The target is the putative flagellar basal-body rod protein FlgB from Pseudomonas: MSTDMNLAVETVRFAMSLEQLRAKVAAHNIAMANVPGGKAMRLNGYEPMAALRGLHNDPELFAQSLRSLQDSELTPYLQSYTPSTPLALDGEVAQMSAASGRYQALADGVSRQFALMQLAVRGGR

The starting nanobody, our first lead, is: QVQLVESGGGLVQPGGSLRLSCAASGFTLSSYWNYWVRQAPGKGPEWLSHMLSRGSSAKYTDSVKGRFTISRDNAKNTLYLQMNSLKPDDTAVYYCVAIRPSPDPRKYWGQGTQVTVSS

The predicted pose of the binder on its target:
Amino acid sequence: MSTDMNLAVETVRFAMSLEQLRAKVAAHNIAMANVPGGKAMRLNGYEPMAALRGLHNDPELFAQSLRSLQDSELTPYLQSYTPSTPLALDGEVAQMSAASGRYQALADGVSRQFALMQLAVRGGR
Amino acid sequence: QVQLVESGGGLVQPGGSLRLSCAASGFTLSSYWNYWVRQAPGKGPEWLSHMLSRGSSAKYTDSVKGRFTISRDNAKNTLYLQMNSLKPDDTAVYYCVAIRPSPDPRKYWGQGTQVTVSS
Repeated sequence: MSTDMNLAVETVRFAMSLEQLRAKVAAHNIAMANVPGGKAMRLNGYEPMAALRGLHNDPELFAQSLRSLQDSELTPYLQSYTPSTPLALDGEVAQMSAASGRYQALADGVSRQFALMQLAVRGGR
Repeated sequence: QVQLVESGGGLVQPGGSLRLSCAASGFTLSSYWNYWVRQAPGKGPEWLSHMLSRGSSAKYTDSVKGRFTISRDNAKNTLYLQMNSLKPDDTAVYYCVAIRPSPDPRKYWGQGTQVTVSS
């Protein structure tokens, strides 16, 4: 029970860190949009998420891989590139806002799960 | 055909060294997450070490940290495990595992190579 809950919380924390990084990438691209010769960035969040899904039946491999991603940051999945067309600023702002919203929703979900656990403990007095 | 073949196991005295190899065919190993796992007699599988895709840093379980080193030679499409200061408790079948990040992610396991550490 508690081991499964801890892994679920760690998985949500990773999802939150991924959304935080998506927002930072969008913010970087907004800042670089008017810089001559400026490089943009993109995040390949698909690869690490797909590999984690493939480990759903191997909890120890899943957990160790998840912690490695958190410890080593997601730098290998970030790519710098020179845009061939001007960056769409409204698109980058929308992506930043969406990532921030997903981050908040995940954070609220963790907070509600924790509050429910605390209520159950108090209610059992 | 996708295949992982381990080699380099054998009988070694305590304190000795071995280098295990895992040759991959049918796919590019560095595009996968790569693991070493062992299974001792009467025990379940134990994660030892891994390297994630794109040349990420290596990670190790505490019992082998400092003694074992995982590496990958991309030109030979081969994963290695250098095992030093071997102990009788390291006796096990050692497996190479790879997983591809894709819409249909699949795990591949080698057949294993036996390592026996004994006087």

The site is mostly helical, spanning the target's Tyr46 to Tyr77, with a loop at Asn57 and Asp58. Numbering is sequential along each chain, and every replaced residue belongs to the binder. All structures here, and all gains, losses and ties, are computed estimates rather than measurements.

We begin in CDR3 with Pro101 to Leu, Pro103 to Val and Pro105 to Ala. These prolines touch the target's Glu47 and Ala51, Tyr46, and Gly54, respectively. True or false: this mutant binds less tightly than the current lead.

Prediction: True, far less tightly. No reliable bound structure emerges. Proline restricts the backbone, so removing three may loosen the loop.

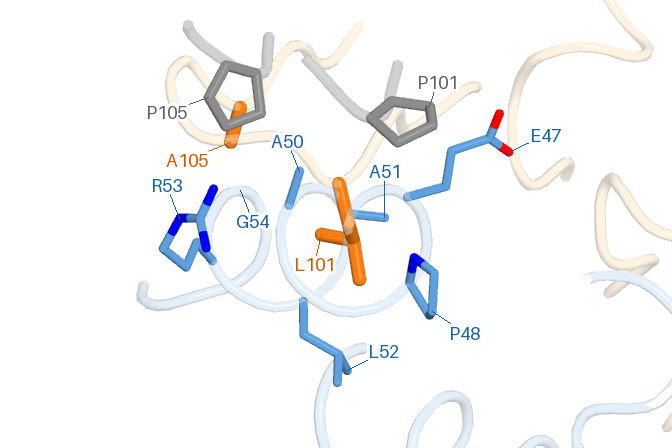
Pro101 to Leu and Pro105 to Ala, overlaid on the lead's pose near target Glu47, Ala51 and Gly54, with old side chains gray, new ones orange and target residues blue. In every panel, a dashed line is a polar contact in that particular model; the text follows the consensus of the predictions, so the two can differ.

Arg54 and Lys107 form salt bridges with the target's Glu47 and Asp58, while Pro101 meets its Glu47 and Ala51. How do Arg54 to Gly, Pro101 to Ala and Lys107 to Ala affect recognition?

Prediction: Recognition suffers badly, and the binder's placement is uncertain. Losing two charge pairs is a plausible cause, though no single replacement can be blamed.

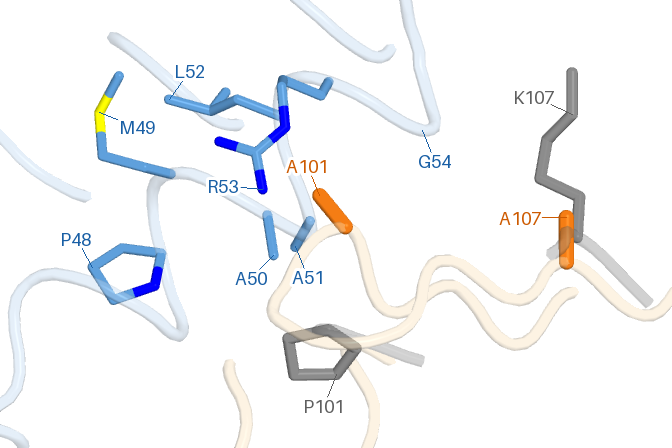
Pro101 to Ala and Lys107 to Ala, overlaid on the lead's pose near target Ala50, Ala51 and Gly54.

His50 hydrogen-bonds to the target's Ser68 and touches its Gln64, Leu52 rests against its Leu69, and Pro101 meets its Glu47 and Ala51. Do His50 to Leu, Leu52 to Tyr and Pro101 to Tyr make the binder stickier?

Prediction: No, much less sticky. The model cannot settle on a pose. Leucine cannot keep histidine's hydrogen bond, and two added rings may crowd the helices.

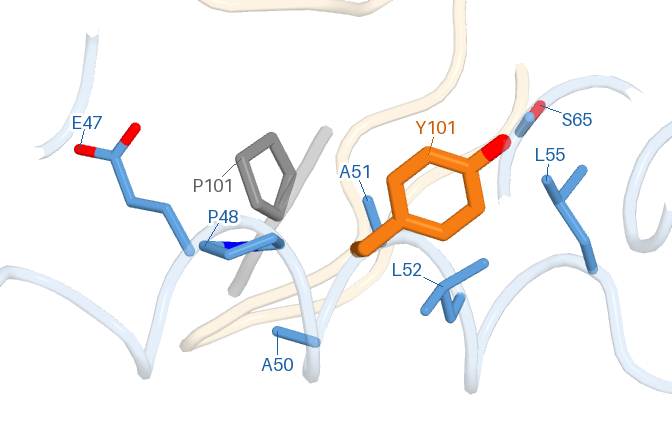
Pro101 to Tyr, overlaid on the lead's pose near target Glu47, Ala50 and Ala51.

In CDR1, Tyr35 lies against the target's Leu61 and hydrogen-bonds to its Ser65; in CDR2, Leu52 touches its Leu69. Would Tyr35 to Ser with Leu52 to Met strengthen, weaken or preserve binding?

Prediction: Weaken it greatly, with no dependable pose. Serine keeps a hydroxyl but probably lacks the reach to serve both of tyrosine's partners.

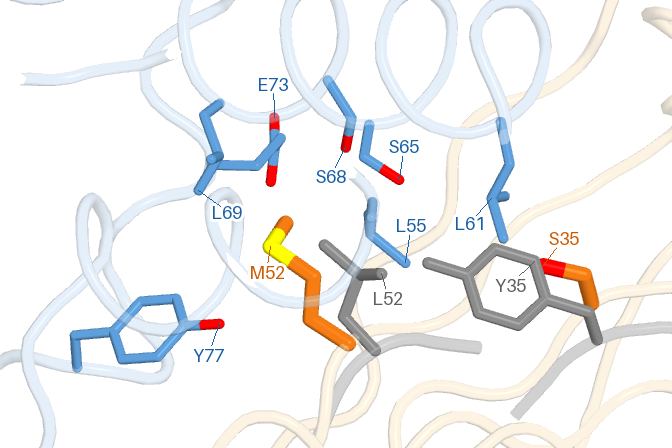
Tyr35 to Ser and Leu52 to Met, with target Leu61, Ser65 and Leu69.

Ser53 hydrogen-bonds to the target's Tyr77, and Lys59 leans on its Ser68. True or false: Ser53 to Met with Lys59 to Leu binds less tightly than the current lead.

Prediction: True, by a wide margin. The docking is unresolved. Both replacements put greasy side chains beside polar groups, which may leave those groups unsatisfied.

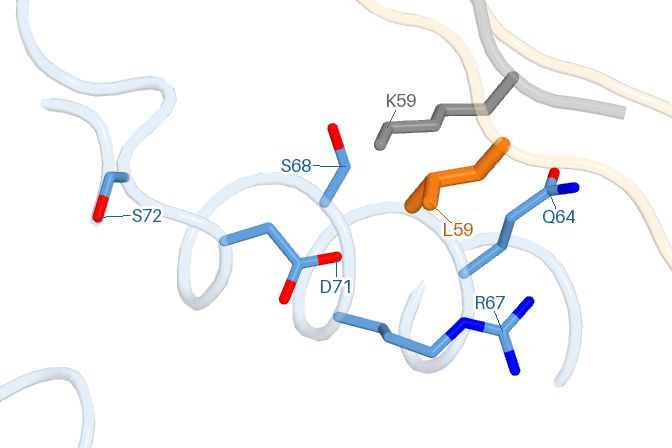
Lys59 to Leu, with target Gln64, Ser68 and Asp71.

Trp33 spans the target's Pro48, Ala51, Leu52, Leu55, Ser65 and Leu69 and hydrogen-bonds to its Tyr77. Tyr35 engages target Leu61 and Ser65, and Ser56 grazes target Pro76. What happens to recognition with Trp33 to Tyr, Tyr35 to Val and Ser56 to Phe?

Prediction: It suffers severely, and no trustworthy complex forms. Shrinking two central aromatics probably hollows out the interface.

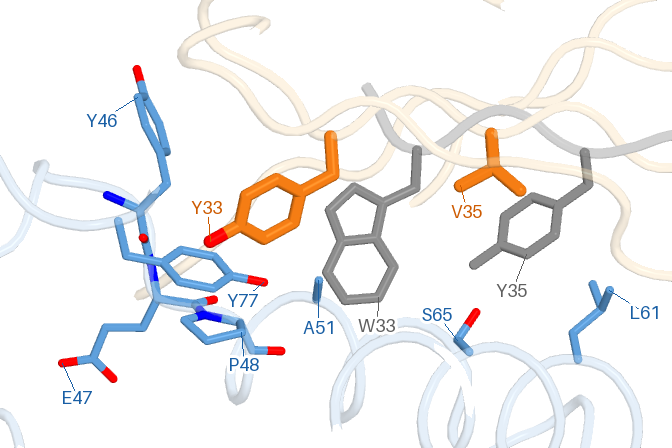
Trp33 to Tyr and Tyr35 to Val, with target Ala51, Leu61, Ser65 and Tyr77.

Leu52 contacts the target's Leu69, Ser56 skims its Pro76, and Ser102 brushes its Tyr46, Ala50 and Arg53. Is the binder stickier with Leu52 to Phe, Ser56 to Ala and Ser102 to Asp?

Prediction: No, far less sticky, with its position in doubt. A rigid ring may fit poorly at 52, but the contacts do not settle the cause.

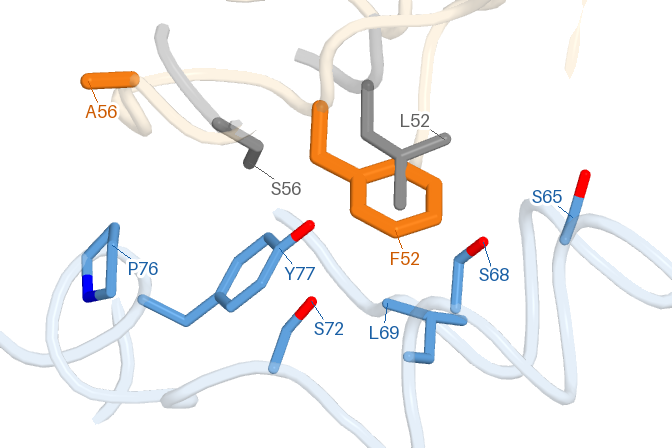
Leu52 to Phe and Ser56 to Ala, with target Leu69, Ser72 and Pro76.

Tyr32 has no lasting target contact, Leu52 touches the target's Leu69, and Pro101 meets its Glu47 and Ala51. Do Tyr32 to Ser, Leu52 to Asn and Pro101 to Leu strengthen, weaken or preserve binding?

Prediction: They strengthen it, and this mutant becomes the current lead. Asn52 hydrogen-bonds to target Tyr77. Leu101 adds contact with target Ala50 and bonds to target Tyr46 through its backbone, which, unlike proline's, can donate a hydrogen. Trp33 trades the target's Pro48, Leu52 and Leu55 for Glu47, and framework Val37 reaches target Leu61. Ser32 still makes no steady contact, and we cannot yet assign credit.

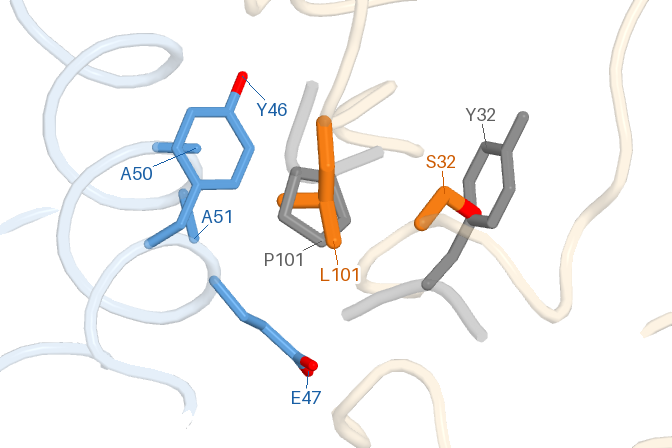
Pro101 to Leu and Tyr32 to Ser, with target Tyr46, Glu47, Ala50 and Ala51.

Now take Asn52 to Leu and Leu101 to Pro, at the positions bonded to the target's Tyr77 and Tyr46. True or false: this mutant binds less tightly than the current lead.

Prediction: False; binding is roughly equal, and the lead stays. Leu52 touches target Ser68 and Leu69, while Pro101 and Trp33 resume their earlier packing. Only Ser32 distinguishes this mutant from the start, so it likely accounts for much of the previous gain. Contacts do not explain why; it may act through CDR1's shape.

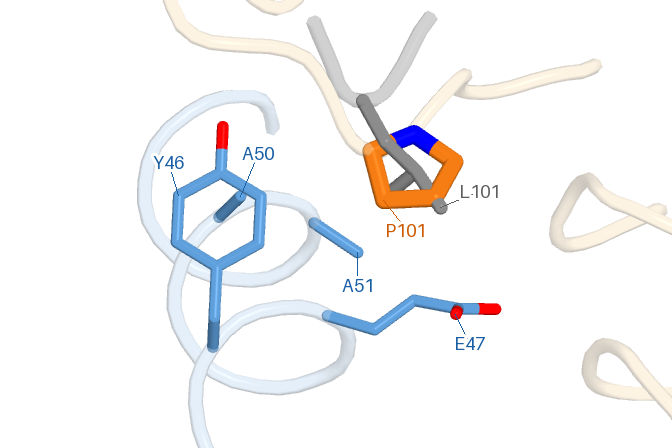
Leu101 to Pro, with target Tyr46, Glu47, Ala50 and Ala51.

In the current lead, Ser53 hydrogen-bonds to the target's Glu47 through both backbone and side chain, while Arg106 grazes its Gly54. How does recognition respond to Ser53 to Val with Arg106 to Ile?

Prediction: It falls sharply, leaving no credible pose. Valine, like methionine earlier, lacks the hydroxyl this position seems to use, although neither was tested alone.

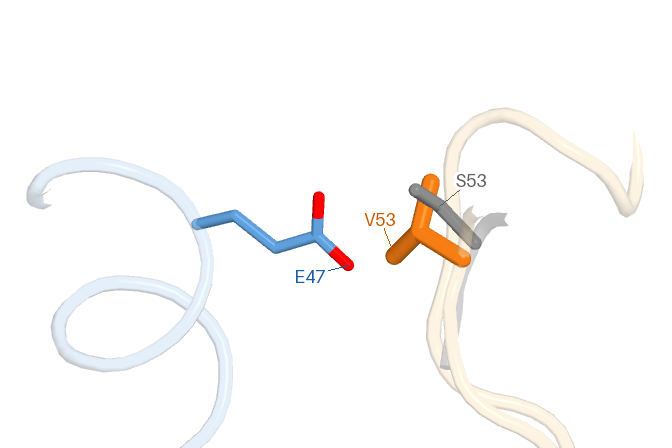
Ser53 to Val, overlaid on the lead's pose beside target Glu47.

Tyr35 engages the target's Leu61 and Ser65, Ser53 bonds to its Glu47, and Asp104 has no steady partner. Do Tyr35 to Arg, Ser53 to Lys and Asp104 to Pro add stickiness?

Prediction: No, much of it is lost, and the arrangement is uncertain. Lysine might be too long for serine's place, and arginine brings a charge beside hydrophobic Leu61.

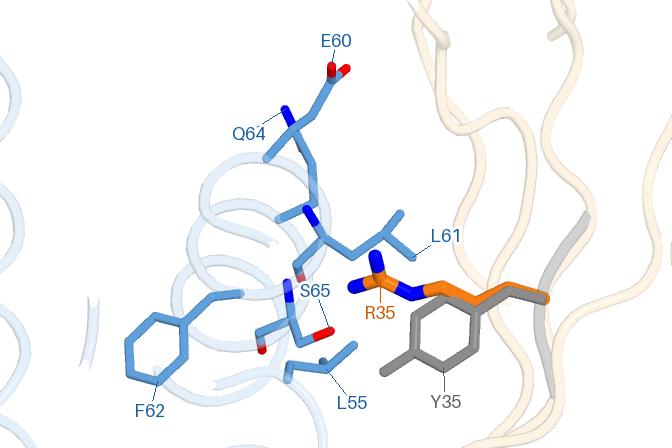
Tyr35 to Arg, overlaid on the lead's pose near target Glu60, Leu61 and Ser65.

Trp33 now bonds to the target's Glu47 and touches its Ala51, Ser65, Leu69 and Tyr77. Arg54 skims target Pro76 and Gln79, and Leu101 meets target Tyr46, Glu47, Ala50 and Ala51. Will Trp33 to Asn, Arg54 to Val and Leu101 to Asn strengthen, weaken or preserve binding?

Prediction: Weaken it greatly. Asn33 keeps the Glu47 bond but packs only against Ala51. Asn101 bonds to the target's backbone at Tyr46 and Glu47 but loses both alanines, and Val54 grazes target Asn44. Tyr35 loses both partners, though framework Trp109 reaches target Leu61. Hydrogen bonds apparently cannot replace the lost packing.

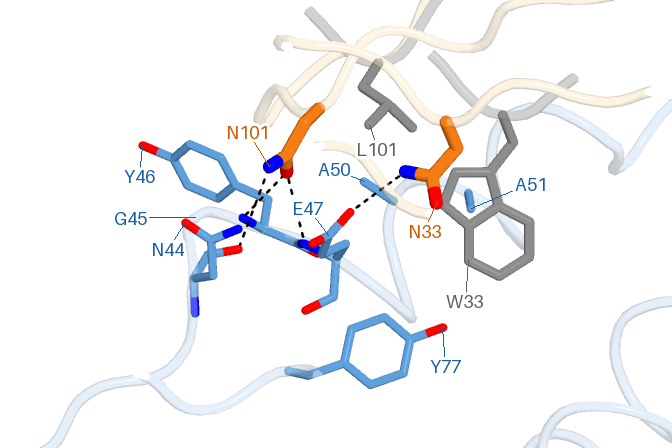
Trp33 to Asn and Leu101 to Asn, with target Tyr46, Glu47 and Ala51.

Consider Trp33 to Asp, at that same broad contact, with Lys107 to Gln, at the salt bridge to the target's Asp58. True or false: this mutant binds less tightly than the current lead.

Prediction: True, far less tightly, with no convincing complex. Aspartate probably repels the target's Glu47, and neutral glutamine cannot form a salt bridge.

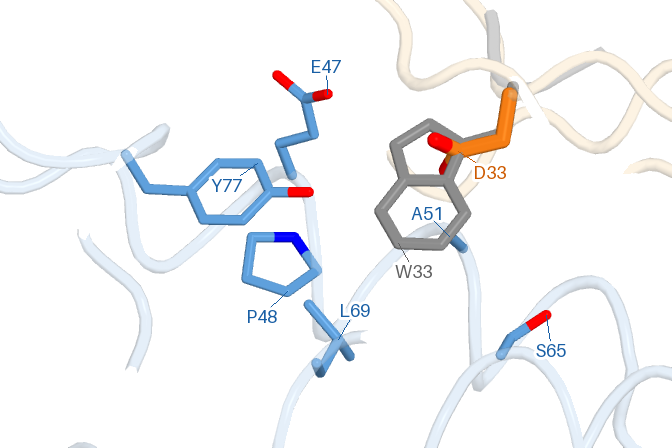
Trp33 to Asp, overlaid on the lead's pose near target Glu47, Ala51 and Tyr77.

Val97 lightly touches the target's Leu61, and Lys107 pairs with its Asp58. What do Val97 to Trp and Lys107 to His do to recognition?

Prediction: Recognition drops steeply, and the pose is undetermined. Tryptophan may be too bulky here, while histidine is shorter than lysine and mostly uncharged.

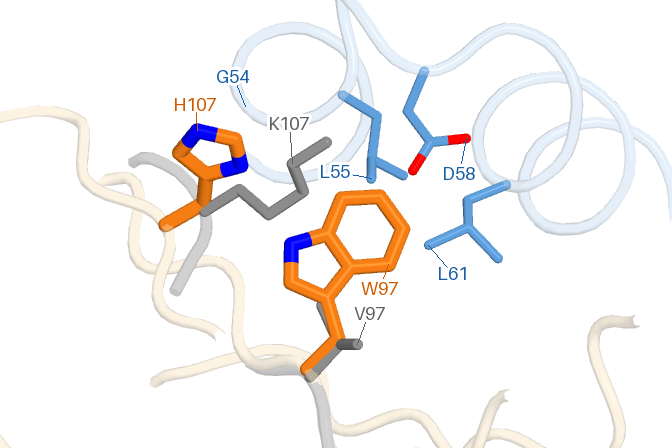
Val97 to Trp and Lys107 to His, overlaid on the lead's pose near target Asp58 and Leu61.

Arg54 only skims the target's Pro76 and Gln79, and Ser56 brushes that same proline. Do Arg54 to Gly and Ser56 to Tyr make the binder stickier?

Prediction: Yes, stickier, and both replacements are kept. Tyr56 lies against target Ser72 and Pro76, Gly54 grazes target Glu47, and Lys59 leaves target Ser68. Aromatic rings often stack well on proline, and this lead's Arg54 has no salt bridge to lose, but the two effects cannot be separated. Gly54 earlier, and Phe56 too, fared poorly, perhaps because of their companion replacements.

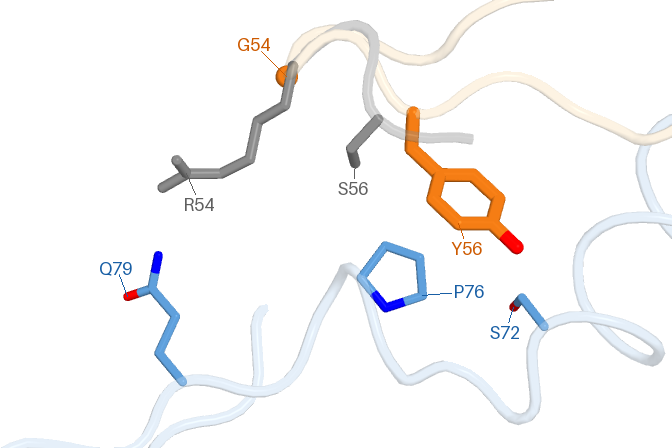
Arg54 to Gly and Ser56 to Tyr, with target Ser72, Pro76 and Gln79.

The best design carries Ser32, Asn52, Gly54, Tyr56 and Leu101, and is predicted to bind far better than the start, with a confidently modelled interface: QVQLVESGGGLVQPGGSLRLSCAASGFTLSSSWNYWVRQAPGKGPEWLSHMNSGGYSAKYTDSVKGRFTISRDNAKNTLYLQMNSLKPDDTAVYYCVAIRLSPDPRKYWGQGTQVTVSS

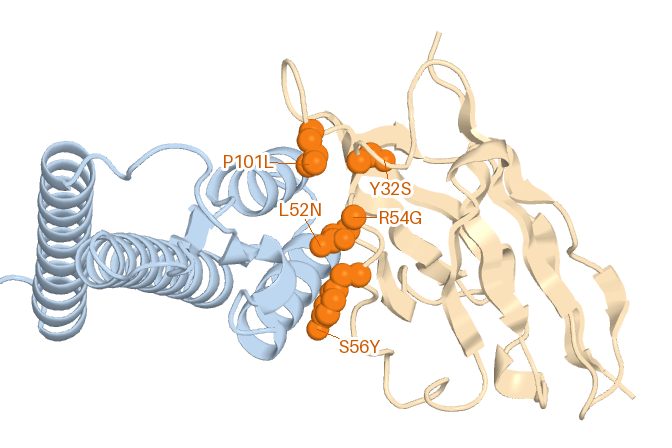
The final complex, with target pale blue, binder pale orange and side chains that differ from the start as orange spheres.

What does this target want from a binder? The predictions favor large aromatics at the center: Trp33 against the target's Glu47, Ala51, Leu69 and Tyr77, and Tyr35 against its Leu61 and Ser65. Binder Val37 and Trp47 also cover Leu61, while Ile99 meets target Ala51, Gly54 and Leu55. The predictions also favor a small hydrogen-bond donor at 53 for Glu47, a positive charge at 107 for Asp58, serine at 32, and Gly54 paired with a Tyr56 that reaches Pro76. Positions 52 and 101 accept either Asn with Leu or Leu with Pro.

They disfavor shrinking or charging the central aromatics, enlarging Ser53, neutralizing Lys107 and removing several CDR3 prolines at once, though each warning rests on mutants with more than one replacement.